# Binder design against a TfoX N-terminal domain-containing protein

The target is a TfoX N-terminal domain-containing protein from Alphaproteobacteria.

Target sequence: MLDASFKDYVIDQLRDVGGAGARAMFGGFGIYKGGVMFGLIADDELYFKVDDSNRPDFEARKSKPFVYEGKGKPIAMSYWRVPDDVLEDTDQLRAWALKAHEVAFKKRTTPAAQPRRRFRATTRARR

Starting binder, a minibinder of 75 residues: QDEYGPFPPDAEPMDDEDVGIIRAALQRARRRGSRRQRRLFLRALRRFYRENYDLLSPEIRRELEEVIAEAEAAL

The predicted pose of the binder on its target:
Amino acid sequence: MLDASFKDYVIDQLRDVGGAGARAMFGGFGIYKGGVMFGLIADDELYFKVDDSNRPDFEARKSKPFVYEGKGKPIAMSYWRVPDDVLEDTDQLRAWALKAHEVAFKKRTTPAAQPRRRFRATTRARR
Amino acid sequence: QDEYGPFPPDAEPMDDEDVGIIRAALQRARRRGSRRQRRLFLRALRRFYRENYDLLSPEIRRELEEVIAEAEAAL
Repeated sequence: MLDASFKDYVIDQLRDVGGAGARAMFGGFGIYKGGVMFGLIADDELYFKVDDSNRPDFEARKSKPFVYEGKGKPIAMSYWRVPDDVLEDTDQLRAWALKAHEVAFKKRTTPAAQPRRRFRATTRARR
Repeated sequence: QDEYGPFPPDAEPMDDEDVGIIRAALQRARRRGSRRQRRLFLRALRRFYRENYDLLSPEIRRELEEVIAEAEAAL
């Protein structure tokens, strides 16, 4: 767990998002709005939740996903580094944060991940 | 009081990516942490698993058990 100076800066930069907060978590901070985690801080870097709808914005800035070693190989998460210029511009940050929150909210409130529980038994695999 | 803990709200089930966040934290503790810090990580993870067991899917339980075993081996 690093000191809280960067986390405090990020939360201040997010003040116009409304209801954004940080909670200490294993090795960093989770960034939440309305009980939904849409970002994380690890090693003084900010990451936002990404899916197909916002990935092009991150790729255009040559951002990269957060990667960890899973079962002997690298695994990319759906959290991507927020570019420095976006972090430092509160209007851009707000836009990117609200989009990331929409992505995270949809994943948690959309029960599409359960339609196969009745009739597909073996490949209810990760999507 | 922290109603959310280090993970999503109690109304939302924990998923594979939530476990990934924990794995990433373990890997940082192994690479950069003291033995004391790794022990504290393990204690926190065991407490979380015990306290939330009934809220976890069987798949997530297996995943967290693997992470706990890795954390134990890293002491």

All structures and all changes in binding described here were computed, not measured.

## Helix 1 against the central strands

The first design carried D16R/E17S/A24E, three swaps on the binder's helix 1. The modelled interface deteriorated sharply, and the parent sequence stayed as it was. Glu17 had paired with the target's Lys49 and Lys107, hydrogen-bonded to Ser78 and packed against Met77, Ser78 and Tyr79. Ala24 had rested on Phe66, while Asp16 had no steady contact. The variant had no reliable modelled placement. Losing a negative charge at 17 and adding one beside Phe66 probably both hurt, but the swaps cannot be separated.

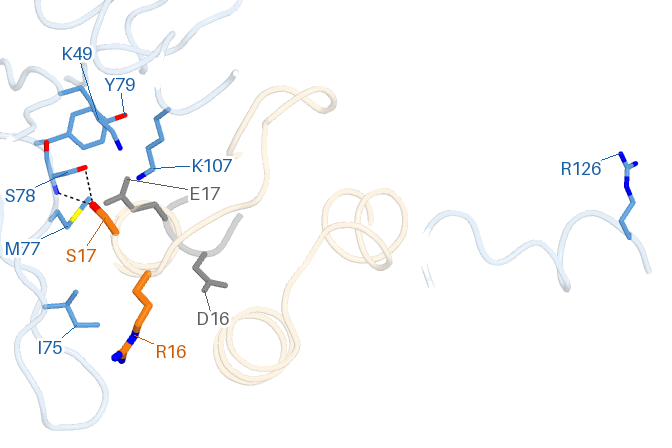
Close-up of E17S and D16R, with target residues Lys49, Met77, Ser78, Tyr79 and Lys107 among those drawn. These views use one predicted model apiece and draw its polar contacts as dashes; the description keeps to bonds found in a majority of the models.

The next design combined D2K and E12Q in the N-terminal loop with E17Q on helix 1. It was expected to reduce affinity, and the parent sequence was kept. Asp2 had touched nothing steadily, Glu12 had packed against the target's Arg108, and Glu17 had held the lysine and Ser78 contacts already described. Glutamine is close to glutamate in size but has no charge, so weaker pairing with the lysines is a plausible cause. The new contacts could not be modelled dependably, and the other two swaps may have contributed.

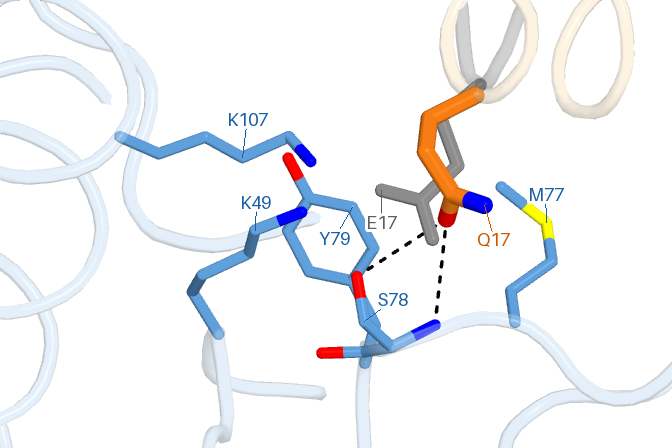
Close-up of E17Q, with target residues Lys49, Met77, Ser78, Tyr79 and Lys107.

I21Q was a single swap in the middle of helix 1. The modelled interface deteriorated greatly, and the parent sequence was unchanged. Ile21 had packed against three nonpolar target residues, Met25, Leu40 and Met77. No trustworthy position was predicted for Gln21, but the likely reason is simple: a polar side chain had replaced a greasy one in a greasy setting.

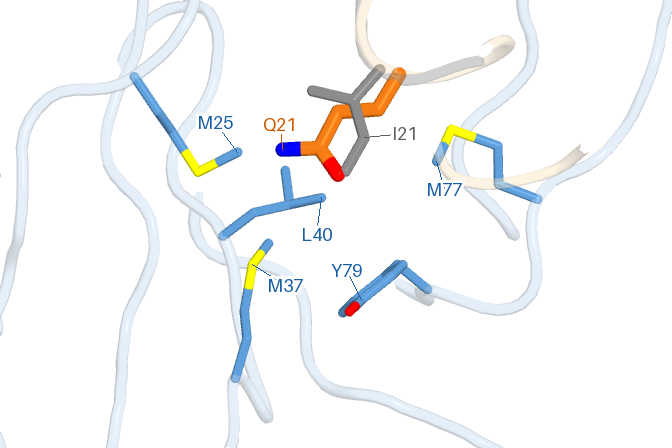
Close-up of I21Q, with target residues Met25, Met37, Leu40, Met77 and Tyr79.

E12M/I21K/R32K joined one loop swap to two on helix 1. This design was expected to reduce affinity strongly, so the parent sequence stood. Before the change, Glu12 packed against Arg108, Ile21 sat among Met25, Leu40 and Met77, and Arg32 formed a salt bridge with the target's Asp43. The variant's own contacts were too uncertain to read. A charged lysine among those nonpolar residues probably fits poorly, although the share of each swap is unknown.

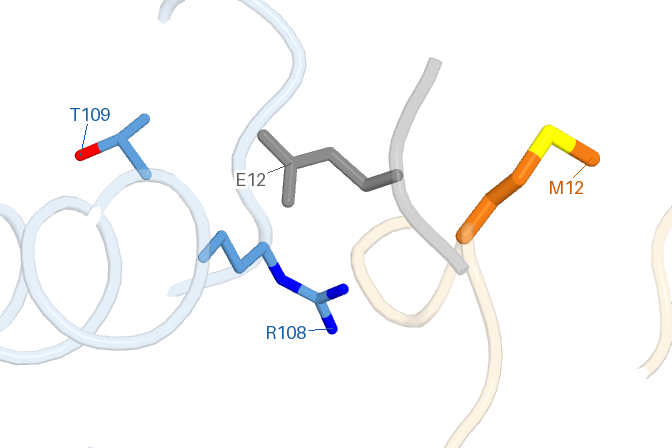
Close-up of E12M laid onto the earlier design's pose, with target residues Arg108 and Thr109.

## The N-terminal loop

P6I/F7V/P13E changed three positions in the loop that precedes helix 1. The modelled interface was about as good as before, and the parent sequence was retained. Pro6 had only grazed the target, whereas Phe7 had packed against Phe26. In the shifted pose Ile6 took over the contact with Phe26, Val7 moved to Arg23, and Glu13 formed a salt bridge with Arg108, where Pro13 had made only slight contact. Glu12 lost its packing on Arg108. These gains and losses may have roughly cancelled.

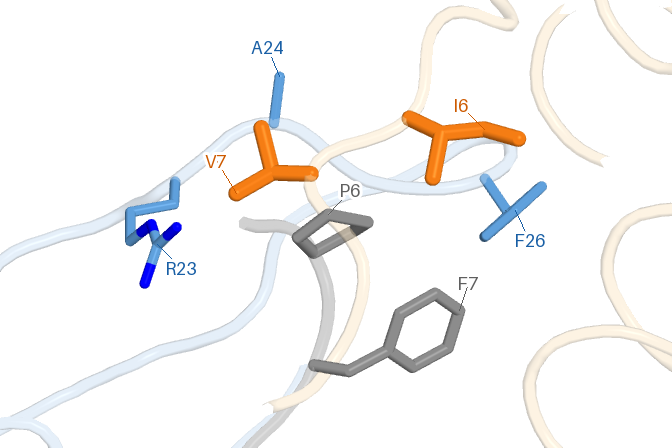
Close-up of P6I and F7V, with the old binder laid onto the new pose and target residues Arg23, Ala24 and Phe26.

P13Q was a single swap in the same loop. The modelled interface improved, and Gln13 was carried forward into the parent sequence. The contacts do not account for this. Gln13 touched Arg108 as lightly as Pro13 had, while the shifted pose cost Glu12 its packing on Arg108 and Glu17 its salt bridge with Lys107. Glu17 kept its pairing with Lys49.

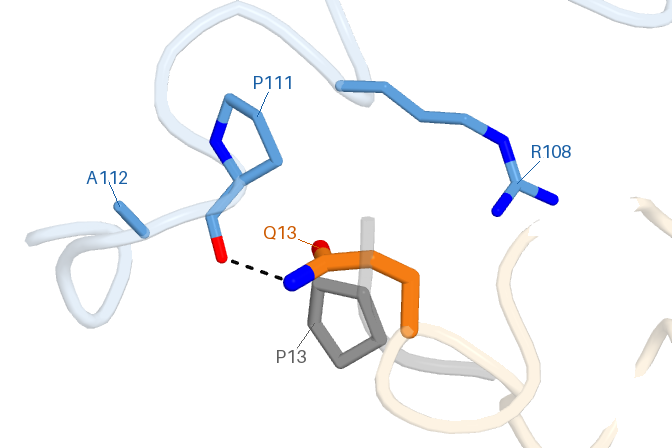
Close-up of P13Q, with target residues Arg108, Pro111 and Ala112.

## Around Phe26

L45V shortened a side chain on the binder's helix 2. Predicted affinity was essentially unchanged, and the parent sequence kept its leucine. Both Leu45 and Val45 packed against the target's Phe26, which suggests that either nonpolar side chain can serve there. Elsewhere, Pro9 lost its packing on Arg23, with no clear effect on the prediction.

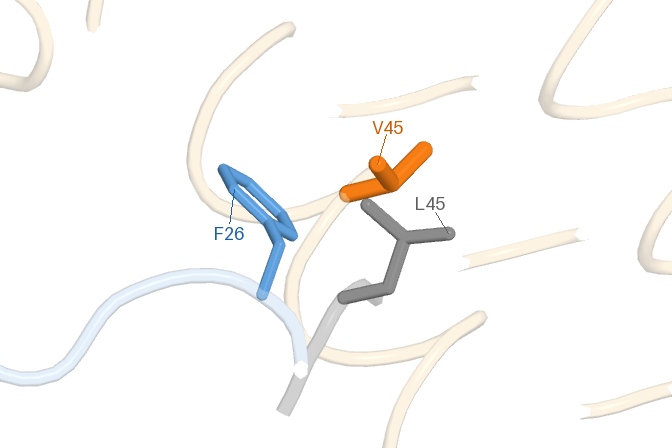
Close-up of L45V, with target residue Phe26.

P9K/D15E/R28M altered two loop residues and one on helix 1. The modelled interface deteriorated, and none of the three was kept. Pro9 had packed against Arg23 and Tyr32, but Lys9 had no steady contact, perhaps because its positive charge sits poorly near Arg23. Glu15 formed a salt bridge with Lys107. Met28 packed against Phe26 and Gly27, replacing Arg28's hydrogen bond to the backbone of Gly27. The pose also shifted: Phe7 left Phe26, and Ile21 exchanged Met25 and Leu40 for Tyr79. Ala29 and Gln37 gained contact with Phe26. The decline cannot be assigned to one swap.

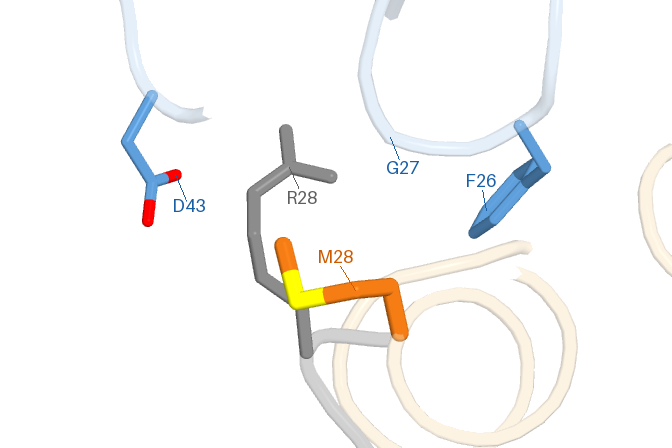
Close-up of R28M, with target residues Phe26, Gly27 and Asp43.

## The inner face of helix 1

E17P/G20W/A24E placed three swaps along helix 1. The design was expected to reduce affinity greatly, and the parent sequence remained in place. Glu17 had paired with Lys49 and bonded to Ser78, Gly20 had lightly touched Tyr68 and Met77, and Ala24 had packed against Phe66 and Tyr68. The model could not settle where the new side chains went. Loss of the charge at 17, the bulk of tryptophan and the new charge at 24 are all possible causes.

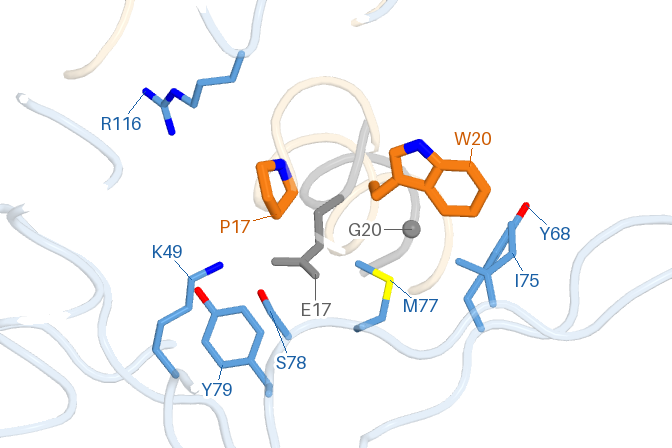
Close-up of E17P and G20W, with target residues Lys49, Tyr68, Met77, Ser78 and Tyr79 among those drawn.

P6W/A24I/Q27K paired a loop swap with two on helix 1. The modelled interface deteriorated, and the parent sequence was not altered. Trp6 had no steady contact, and Ile24 still packed against Phe66 and Tyr68, as Ala24 had. The clearest local loss was at 27: Gln27 had packed on Glu69 and hydrogen-bonded to its backbone, but Lys27 only brushed it. The pose shifted and Pro9 left Arg23, so the blame cannot be placed on Lys27 alone.

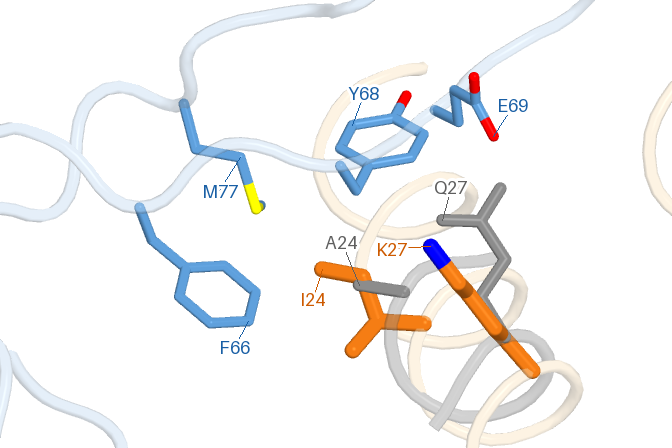
Close-up of A24I and Q27K, with target residues Phe66, Tyr68, Glu69 and Met77.

G20P/I21M/Q27H changed three helix 1 residues that face the target. Predicted affinity fell sharply, and the parent sequence was kept. Gly20 had made slight contact with Tyr68 and Met77, Ile21 had packed against Met25, Leu40 and Met77, and Gln27 had bonded to the backbone of Glu69. No dependable contacts were predicted for the replacements. Methionine is nonpolar like isoleucine, so a change in polarity at 21 does not explain the loss, and its source remains open.

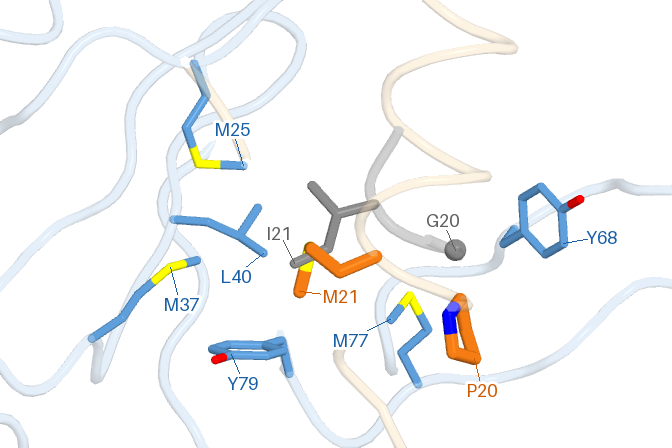
Close-up of I21M and G20P, with target residues Met25, Met37, Leu40, Tyr68, Met77 and Tyr79.

## The loop and the start of helix 1

P6G/D10N/E12S made three swaps in the N-terminal loop. The modelled interface improved, and all three entered the parent sequence. The contacts offer no explanation. Pro6 had lightly touched Arg23 and Ala24, and Gly6 kept only a slight touch on Ala24. Positions 10 and 12 had no steady contact before or after, and Pro9 lost its packing on Arg23. The benefit belongs to the group, not to any one member.

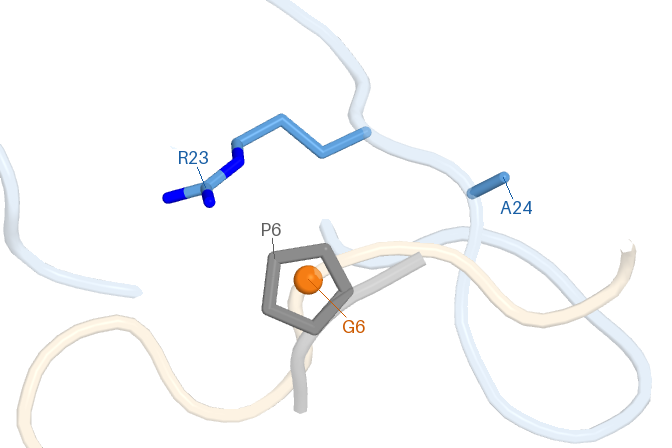
Close-up of P6G, with target residues Arg23 and Ala24.

D18Y replaced an acid near the start of helix 1 with an aromatic residue. The modelled interface deteriorated, and Asp18 was retained. Asp18 had formed a salt bridge with Arg108. Tyr18 instead packed against Met25 and Met37 and hydrogen-bonded to Tyr32. The shifted pose also brought Arg28 into a salt bridge with Asp43 and Phe48 onto Phe26, but Phe7 left Phe26 and Glu17 lost its packing on Ser78 and Tyr79. The new contacts apparently did not repay the lost charge pairing and packing.

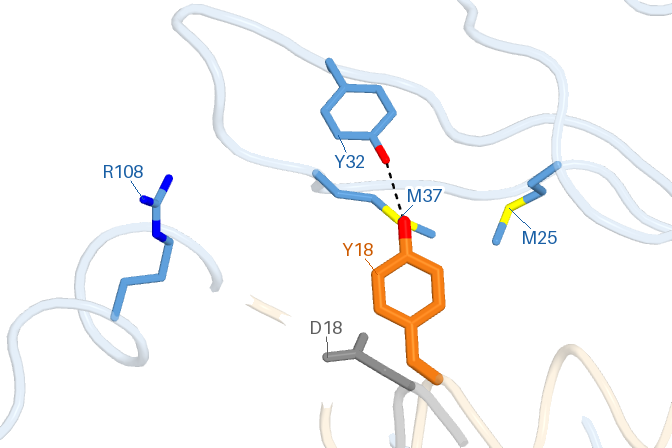
Close-up of D18Y, with target residues Met25, Tyr32, Met37 and Arg108.

P9V/F48Q/L55R combined a loop swap with two on helix 2. The design was expected to enhance affinity greatly, and all three swaps joined the parent sequence. Pro9 had packed against Tyr32, while Val9 packed against Arg108. Phe48 had lacked a steady contact, but Gln48 lay against Phe26. Position 55 touched nothing steadily in either form. Nearby, Tyr4 moved from Phe26 to Tyr32, Pro8 gained packing on Met25, and Gly6 formed a backbone-to-backbone hydrogen bond with Phe26. This fuller loop contact may underlie the gain, but the swaps were not separated.

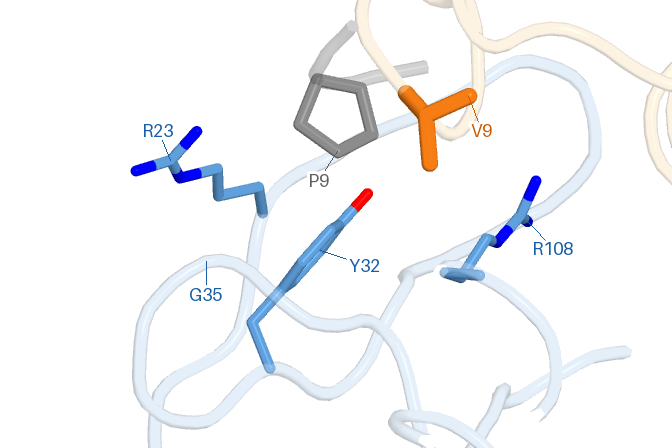
Close-up of P9V, with target residues Arg23, Tyr32, Gly35 and Arg108.

## Helix 1 beside Lys49 and Tyr68

E17R/Q27R/R32H changed three contact residues on helix 1. The modelled interface deteriorated severely, and the parent sequence was untouched. Glu17 had paired with Lys49, Gln27 had bonded to the backbone of Glu69, and Arg32 had paired with Asp43. The variant's placement was too uncertain to show what replaced these contacts. Putting a positive charge at 17, near Lys49, would be expected to cause repulsion, though the other swaps may also have cost binding.

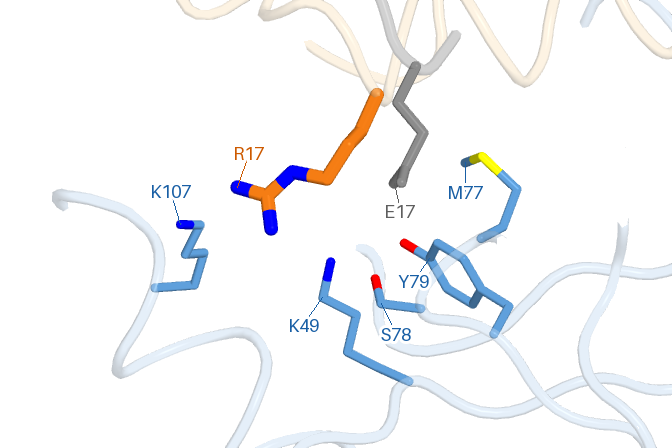
Close-up of E17R, with target residues Lys49, Met77, Ser78, Tyr79 and Lys107.

E3P/G20L/Y53R touched the loop, helix 1 and helix 2 in turn. Predicted affinity stayed about the same, and the parent sequence did not change. Pro3 barely reached Met1, and position 53 had no steady contact in either form. Leu20 packed against Tyr68, Ile75 and Met77, where Gly20 had made only slight contact, and Gln27 gained packing on Tyr68. In exchange, Ile21 lost Met77, Ala24 lost Tyr68, and Glu66 on helix 3 lost its salt bridge with Lys71.

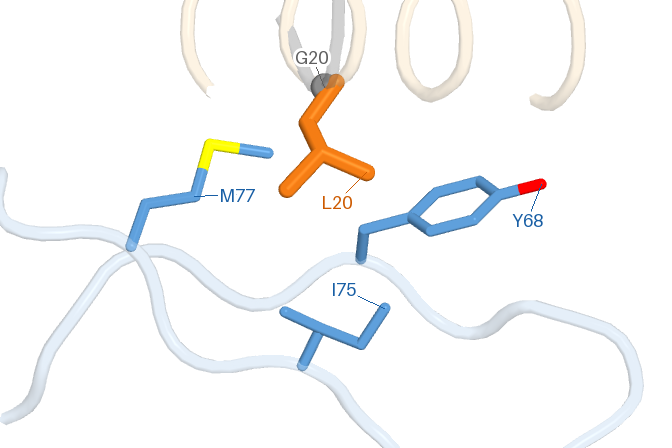
Close-up of G20L in the design with E3P and Y53R, with target residues Tyr68, Ile75 and Met77.

E17I was a single swap on helix 1. It was expected to reduce affinity greatly, and Glu17 stayed in the parent sequence. The salt bridge with Lys49 and the hydrogen bonds to Ser78 and its backbone disappeared. Ile17 made only faint contact with Lys49, Met77, Ser78, Tyr79 and Lys107. An uncharged, nonpolar side chain probably cannot replace glutamate beside a lysine and a serine.

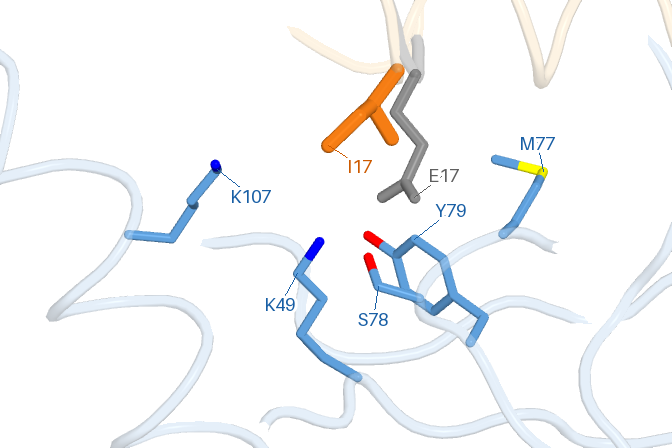
Close-up of E17I, with target residues Lys49, Met77, Ser78, Tyr79 and Lys107.

G20L appeared by itself in the following design. The modelled interface was again roughly level with the parent sequence, which kept Gly20. Leu20 showed the same packing on Tyr68, Ile75 and Met77, with the same losses at Ile21, Ala24 and Glu66. The added nonpolar contact seems to have been offset by those losses.

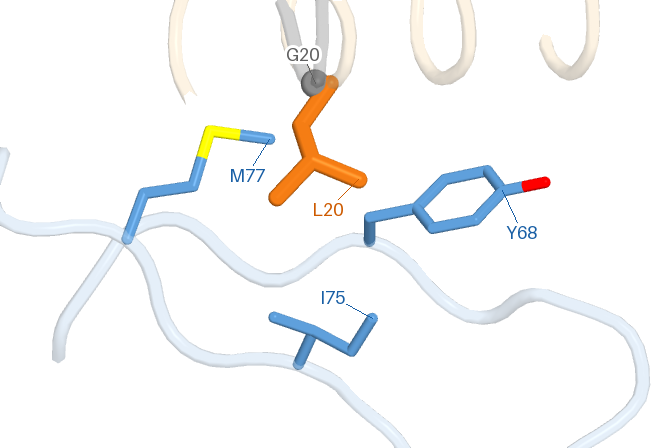
Close-up of G20L as a single swap, with target residues Tyr68, Ile75 and Met77.

The overall best was therefore the parent sequence that already held P6G/P9V/D10N/E12S/P13Q/F48Q/L55R, with a predicted affinity far above that of the starting binder.

Best binder: QDEYGGFPVNASQMDDEDVGIIRAALQRARRRGSRRQRRLFLRALRRQYRENYDRLSPEIRRELEEVIAEAEAAL

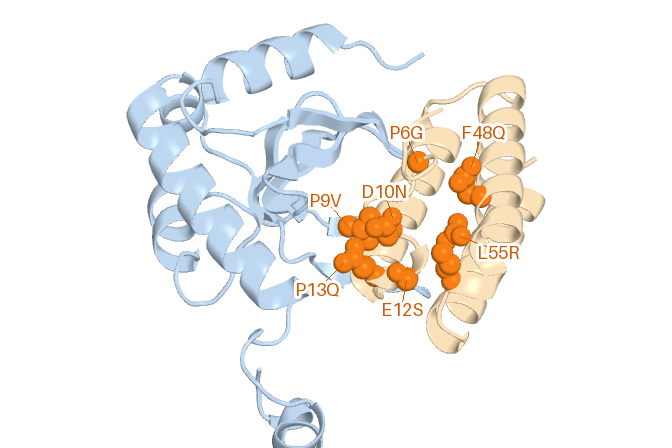
The whole complex, with the target in pale blue, the binder in pale orange and the side chains that differ from the start as orange spheres.

## What this target wants from a binder

The predictions favor glutamate at binder position 17, facing Lys49 and Ser78. Isoleucine alone was strongly unfavorable there, and serine, glutamine, proline and arginine all appeared in losing combinations. Position 18 favors aspartate, which pairs with Arg108; tyrosine alone was worse despite its new contacts.

Position 21 needs a nonpolar side chain against Met25, Leu40 and Met77. Glutamine alone was strongly unfavorable, while lysine and methionine lost only in company, so the verdict on them is less certain. Position 24 is best kept small and uncharged beside Phe66 and Tyr68, although its glutamate and isoleucine variants were never isolated. Glycine and leucine were about equal at 20.

Phe26 calls for a mostly nonpolar surround, supplied by Phe7, Ile22, Ala25, Phe41, Ala44 and Leu45, with valine also acceptable at 45. Gln48 can join it. Gln27 and Arg32 are worth keeping for their contacts with Glu69 and Asp43, but their replacements were tried only in combinations.

In the loop, Gln13 was favorable by itself. Gly6, Asn10 and Ser12 were favorable as a group, as were Val9, Gln48 and Arg55, so their separate worth is unknown. The main things to avoid are losing the acids that face Lys49 and Arg108, and placing polar or charged groups among the target's methionines.